Fitting a nanobody to 7,8-dihydroneopterin aldolase

A protein surface that mixes aromatic rings, charged side chains and exposed backbone poses an awkward chemical problem: a binder must cover the greasy parts without stranding the polar ones away from water. The site considered here, formed by strands, loops and helices of 7,8-dihydroneopterin aldolase from Chitinophagaceae, presented such a mixture to a nanobody. All structures and binding effects described are computed estimates that would need confirming by experiment.

Target sequence: MFSIELKNLRFFSAHGIYEEERVLGNLYCVNCTVAFPEPEGIIERIEDTVNYQRIFEIIRDRMNNPTPLLETVCMNIGKDIQESFPQLKSIRLSIEKEHPPVEGFEGVFCVTWNKEYQ

Starting nanobody sequence: QVQLQESGGGLVQAGGSLRLSCATSTHLSSLKLVAWFRQAPGKEREFVAVLDWSTGATDYANSVKNRFTISRDNAKNTVYLQMNSLKPEDTAVYYCAAAENYTVINSAGSYDNWGQGTQVTVSS

The two are predicted to dock like this:
């Protein structure tokens, strides 16, 4: 079983339910982990593994599309990744909003999506 | 095409300050992100700081947070990197980069437009 991780992908994105969030945007941090079975033989070619560049492009495109709910963004990213790599056994995805627009809230808001396949 | 030209590099003693400038082309309204990266000899380009041109939002690498400040002057079509409390580890060629679309902000591969770089050397 292999895991491939894309860590600390930071975006300025305009997600959120409030108009102010869609105009001003926010800073987001995305982490993604995918797992897939070992193929027969030693991996020597990019087509024998999960291409992390394609996973990155999926994440970038969804983060670049303003969406009211981070749960929706997670589900759409997960769907697109699974469709591109049906051999995946699991996807773990987190999207962290660095500056939630809640007075007095100094922490971060994070949505984590986990999916197992089979 | 966006044109980028860095200036302001040089030699400075540890603890000192420098201000880098990145002059951008007259097509600034198409920019979304302007960032600084740096590359030490034998290492890969490393994210330093980024500015969202439309909102003014910023982000920094942890290694430079609270020492470096990215800013802009819209009238001069220029982005600045103020570097304070410089350390020998900050020695690198500093590159200005720009993206015309929103993308991951802390990856060199996200930027389509690059300057030639300016050398910063911090002596101990």
């Amino acid at each position: 079983m292999f895991s491939i991780e894309l860590k600390n992908l930071r975006f300025f994105s305009a997600h959120g339910i409030y108009e102010e969030e869609r105009v001003l945007g926010n800073l987001y941090c995305v982490n993604c982990t995918v797992a897939f079975p070992e193929p027969e033989g030693i991996i020597e070619r990019i087509e024998d593994t999960v291409n992390y560049q394609r996973i990155f492009e999926i994440i970038r495109d969804r983060m670049n599309n303003p969406t009211p709910l981070l749960e929706t963004v997670c589900m759409n990213i997960g769907k697109d990744i699974q469709e591109s790599f049906p051999q995946l056994k699991s996807i773990r995805l987190s999207i962290e909003k660095e500056h939630p627009p809640v007075e007095g809230f100094e922490g971060v808001f994070c949505v984590t999506w986990n999916k197992e396949y089979q | 095409q966006v044109q980028l030209q860095e200036s302001g590099g040089g030699l400075v003693q540890a603890g000192g300050s420098l201000r880098l400038s990145c002059a951008t082309s007259t097509h600034l309204s198409s920019l979304k992100l302007v960032a600084w990266f740096r590359q030490a000899p034998g290492k890969e380009r490393e994210f330093v700081a980024v500015l969202d041109w439309s909102t003014g939002a910023t982000d920094y690498a942890n290694s430079v947070k609270n020492r470096f400040t990215i800013s802009r002057d819209n009238a001069k079509n220029t982005v600045y990197l103020q570097m304070n409390s410089l350390k020998p580890e900050d020695t690198a060629v500093y590159y200005c980069a720009a993206a015309e679309n929103y993308t991951v902000i802390n990856s060199a591969g996200s930027y389509d437009n690059w300057g030639q770089g300016t050398q910063v050397t911090v002596s101990s």

Residues were numbered sequentially along each chain, not by an antibody scheme. Each design was made from the best one so far, called the template.

The first design, D52N, changed a CDR2 aspartate that rested against the target's Phe12. In the model, it appeared to leave the nanobody worse at binding. No reliable pose emerged, so contacts could not explain the loss, although the similar shapes of Asp and Asn suggested a role for charge or hydrogen bonding.

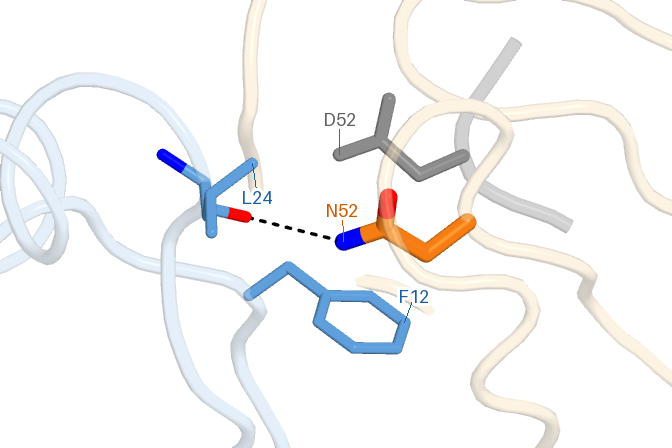
D52N is shown near target Phe12 and Leu24, with the old side chain gray, the new one orange and target residues blue. Only one of the repeated predictions is pictured each time, with dashes for its possible hydrogen bonds; the description keeps to bonds found in a majority of the models.

D59E/I105F altered two loops. Binder Asp59 in CDR2 formed a salt bridge with target Arg10 and touched Phe12 and Leu27, while Ile105 in CDR3 lay against target Arg10, Phe11 and Phe12 and shared a backbone hydrogen bond with Arg10. Relative to the template, the pair greatly weakened the predicted association. The complex could not be placed with confidence; either larger side chain may have crowded the strand.

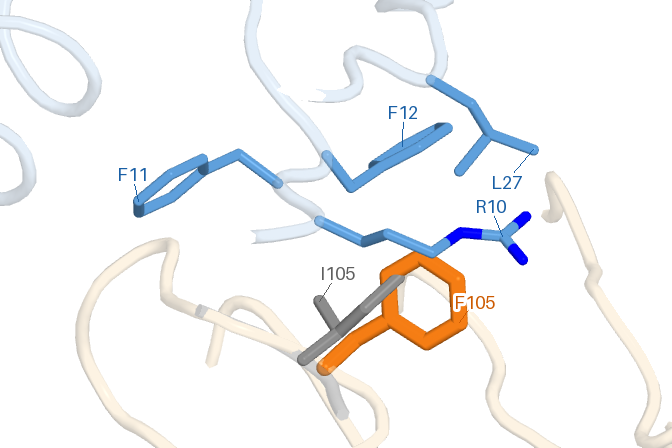
I105F is shown with target Arg10, Phe11, Phe12 and Leu27.

A57L enlarged a CDR2 alanine that touched only Phe12 on the target. It was predicted to win on binding by a wide margin, and became the template. Leu57 kept that contact and also reached target Gly25 and Asn26, probably burying surface that a methyl group was too short to cover.

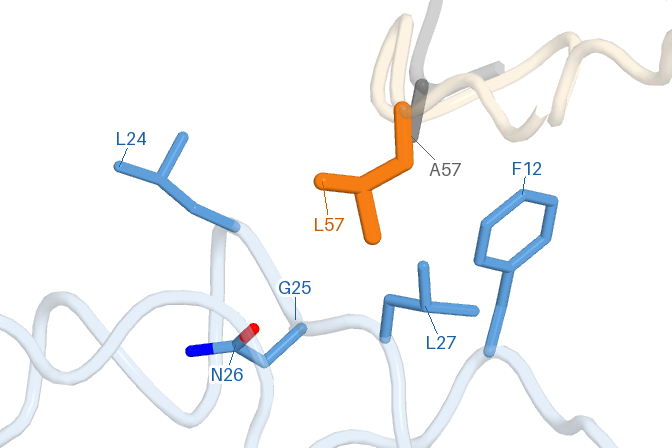
A57L is shown with target Phe12 and the stretch from Leu24 to Leu27.

V50L/T58V changed two CDR2 residues: Val50, which leaned on target Phe12, and Thr58, which only grazed Phe12 and Leu27. The modelled nanobody appeared far worse at binding. Its position on the target was uncertain, leaving crowding by Leu50 as one untested explanation.

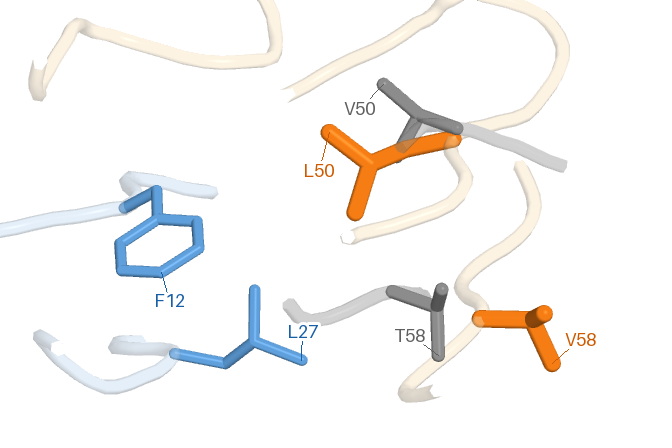
V50L/T58V is shown with target Phe12 and Leu27.

L33P replaced a CDR1 leucine that also contacted target Phe12. The mutation weakened the computed association relative to the template. Pro33 made no lasting contact, binder Asp59 shifted its packing from target Phe12 to Arg10, and binder Val104 lost touch with Arg10. Leucine may therefore have both covered the ring and helped seat the other loops.

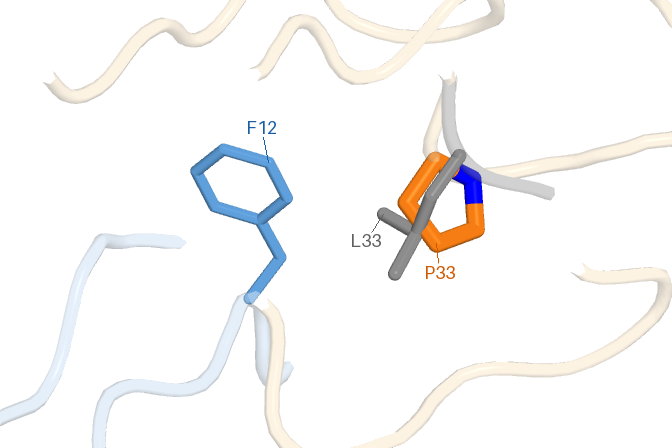
L33P is shown beside target Phe12.

Y102H/N106P changed two hydrogen-bonding residues in CDR3. The backbone of Tyr102 bonded to target Asn64, while Asn106 bonded to the backbone of target Asn8 and Arg10 and lay against Arg10. Against the template, the design was expected to lose heavily on binding. It gave no trustworthy pose. Proline cannot donate hydrogen bonds and restricts the backbone, making it a plausible cause, but His102 was not tested separately.

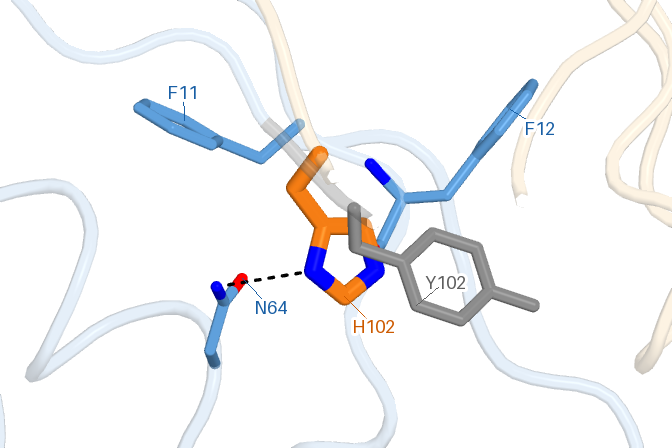
Y102H is shown with target Phe11, Phe12 and Asn64.

D52S/Y102L replaced the aspartate on target Phe12 and the tyrosine bonded to target Asn64. In the model, it appeared to make a poorer binder. Ser52 still touched the ring and Leu102 kept the backbone bond, so the contacts did not explain the decline.

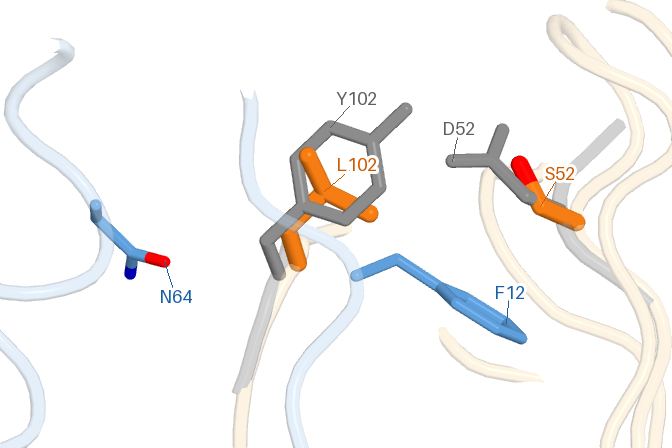
D52S/Y102L is shown with target Phe12 and Asn64.

T58L changed the threonine that brushed target Phe12 and Leu27. The predicted association was essentially unaltered, and the template was retained. Leu58 made the same glancing contacts, suggesting that this position had little target surface within reach.

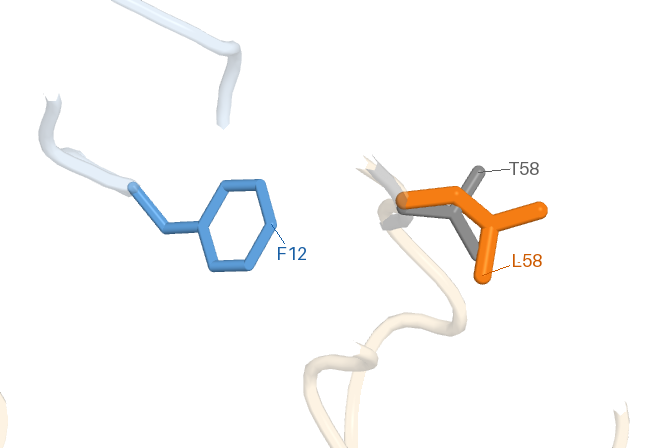
T58L is shown near target Phe12.

D59A/V104T replaced the salt-bridge partner of target Arg10 and a CDR3 valine that sat among target Leu9, Arg10, Phe11 and Phe56. It was predicted to lose to the template by a large margin. Ala59 still touched Phe12 and Leu27 but formed no salt bridge, and Thr104 kept all the valine's contacts except Arg10. The lost charge pair, a hydroxyl in greasy surroundings, or both could have been responsible.

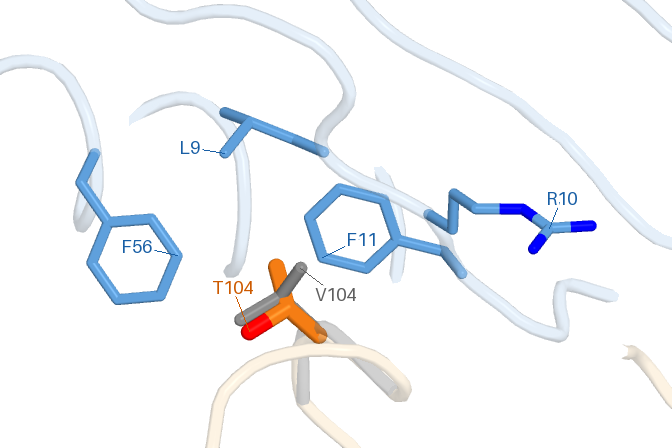
V104T is shown with target Leu9, Arg10, Phe11 and Phe56.

D59S/Y102F changed the same aspartate and removed the hydroxyl from the tyrosine whose backbone met target Asn64. The nanobody appeared much worse at binding in the model. No dependable pose was found, but the result fitted the idea that target Arg10 favored an aspartate opposite it.

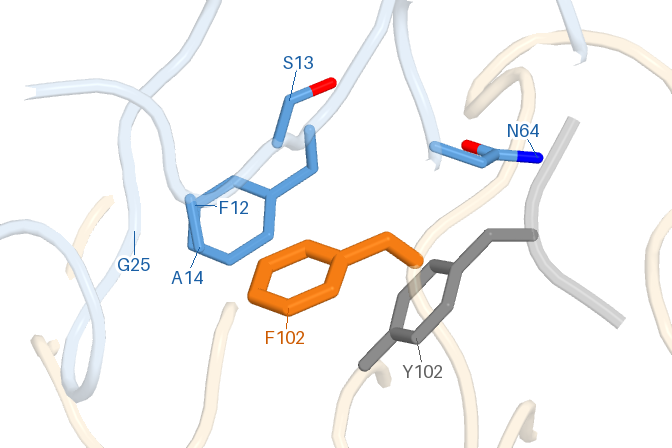
Y102F is shown with target Phe12, Ser13, Ala14, Gly25 and Asn64.

L57Q/N106T exchanged the leucine covering target Phe12, Gly25 and Asn26 and the asparagine bonded to the target's backbone. Together they sharply weakened the computed association. The binding geometry was unresolved. Glutamine may have been too polar for the patch, or threonine unable to reproduce the amide's hydrogen bonds.

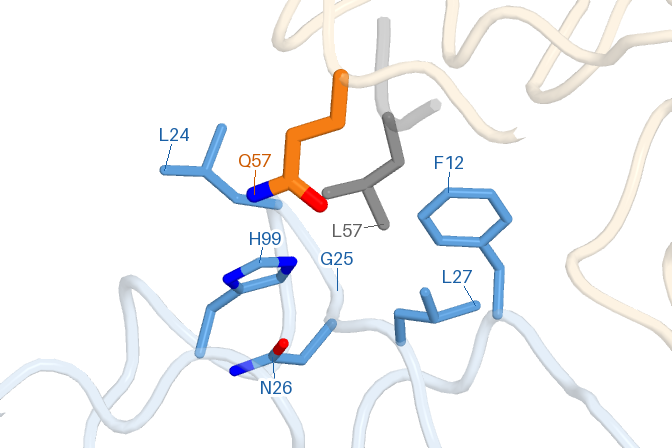
L57Q is shown with target Phe12, Leu24 to Leu27, and His99.

V50S/I105V shrank the valine on target Phe12 and the isoleucine lying along target Arg10 to Phe12. It was predicted to win on binding and became the template, with Leu57 retained. Both new residues kept the old contacts, including the backbone bond, while binder Asp59 gained packing on target Arg10 and binder Thr103 on target Arg60. Smaller side chains may have let the loops settle closer, though neither mutation could be credited alone.

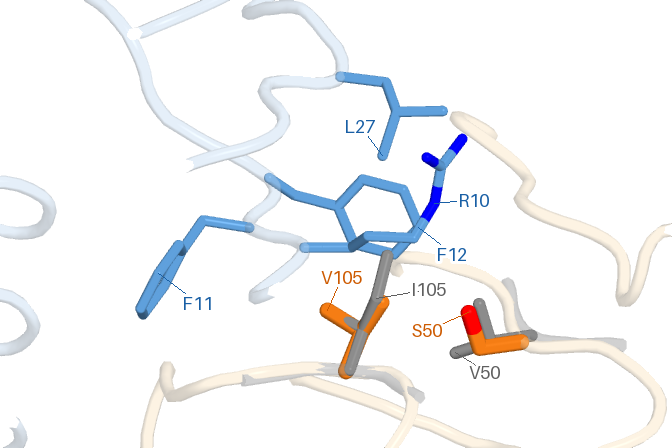
V50S/I105V is shown with target Arg10, Phe11, Phe12 and Leu27.

V104A/S107L trimmed the valine among target Leu9, Arg10, Phe11 and Phe56 and enlarged a CDR3 serine that had no consistent target contact. In the model, the pair appeared to improve binding, and it was carried into the template. Ala104 kept only Phe11 and Phe56, Leu107 also reached Phe56, and binder Ser50 lost its contact with target Phe12. Added cover on Phe56 may have outweighed these losses, but the mutations were not separated.

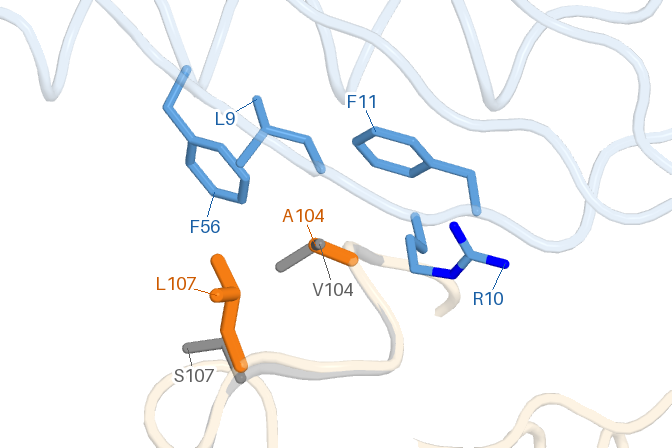
V104A/S107L is shown with target Leu9, Arg10, Phe11 and Phe56.

V105L/L107G changed the valine along target Arg10 to Phe12 and the leucine on target Phe56. Relative to the template, it greatly weakened the predicted association. Leu105 preserved the valine's contacts, whereas Gly107 made no stable contact. Uncovering Phe56 was a reasonable explanation, although glycine's flexibility or the loss of a strand-favoring, beta-branched residue at 105 could also have contributed.

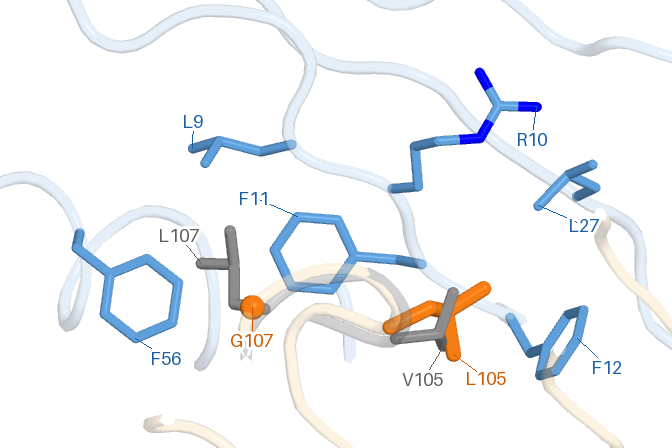
V105L/L107G is shown with target Leu9 to Phe12, Leu27 and Phe56.

D59W/N106W put tryptophans in place of the aspartate paired with target Arg10 and the asparagine bonded to the backbone of target Asn8 and Arg10. It was expected to lose badly on binding. No convincing complex emerged; presumably the bulky rings could neither fit nor replace those polar interactions.

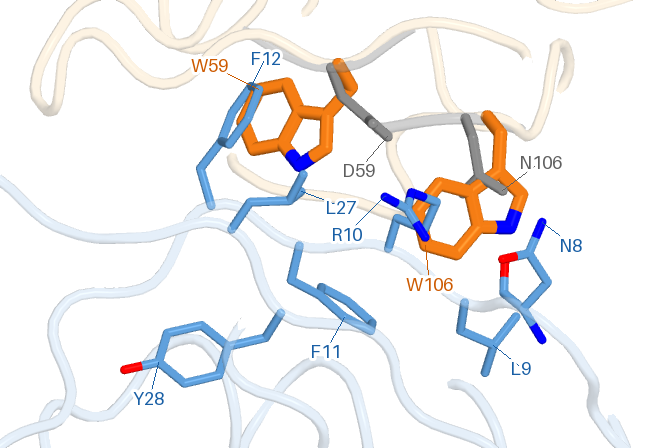
D59W/N106W is laid onto the template's pose, with target Asn8 to Phe12, Leu27 and Tyr28.

The best design overall was therefore V50S/A57L/V104A/I105V/S107L. It was predicted to bind far better than the starting nanobody, and its interface was modelled with confidence.

Final nanobody sequence: QVQLQESGGGLVQAGGSLRLSCATSTHLSSLKLVAWFRQAPGKEREFVASLDWSTGLTDYANSVKNRFTISRDNAKNTVYLQMNSLKPEDTAVYYCAAAENYTAVNLAGSYDNWGQGTQVTVSS

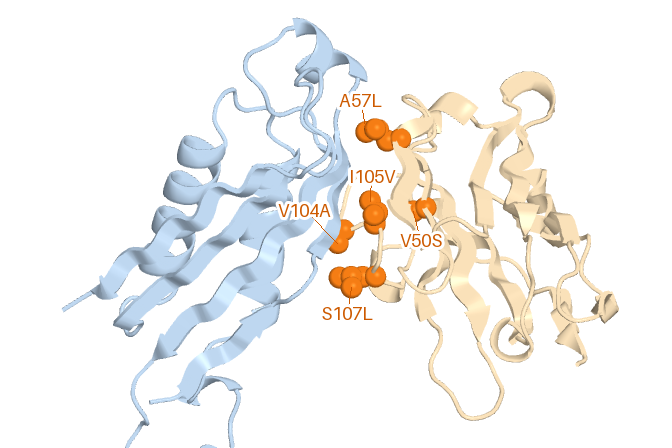
The whole final complex is shown with the target pale blue, the binder pale orange and the side chains that differ from the start as orange spheres.

The predictions favored a binder that met the target's Arg10 to Phe12 strand with well-placed polar groups. Binder Asp59 supplied the salt bridge, Asn106 hydrogen-bonded to the target backbone, and a compact, beta-branched residue at 105 paired backbone to backbone with Arg10. Around this center, they favored covering the target's aromatic rings: binder Leu33 and Leu57 on Phe12, alongside Asp52, and a small nonpolar residue at 104 on Phe11 and Phe56, combined with leucine at 107 on Phe56. Binder Tyr102 and Thr103 added contacts to target Asn64 and Arg60, while position 58 tolerated leucine and position 50 accepted serine.

The predictions disfavored proline at binder position 33 and asparagine at 52. On the less direct evidence of paired mutations, they also argued against replacing Asp59, Tyr102 or Asn106, adding bulk at 50 or 105, placing polar side chains at 57 or 104, and stripping the side chain from 107.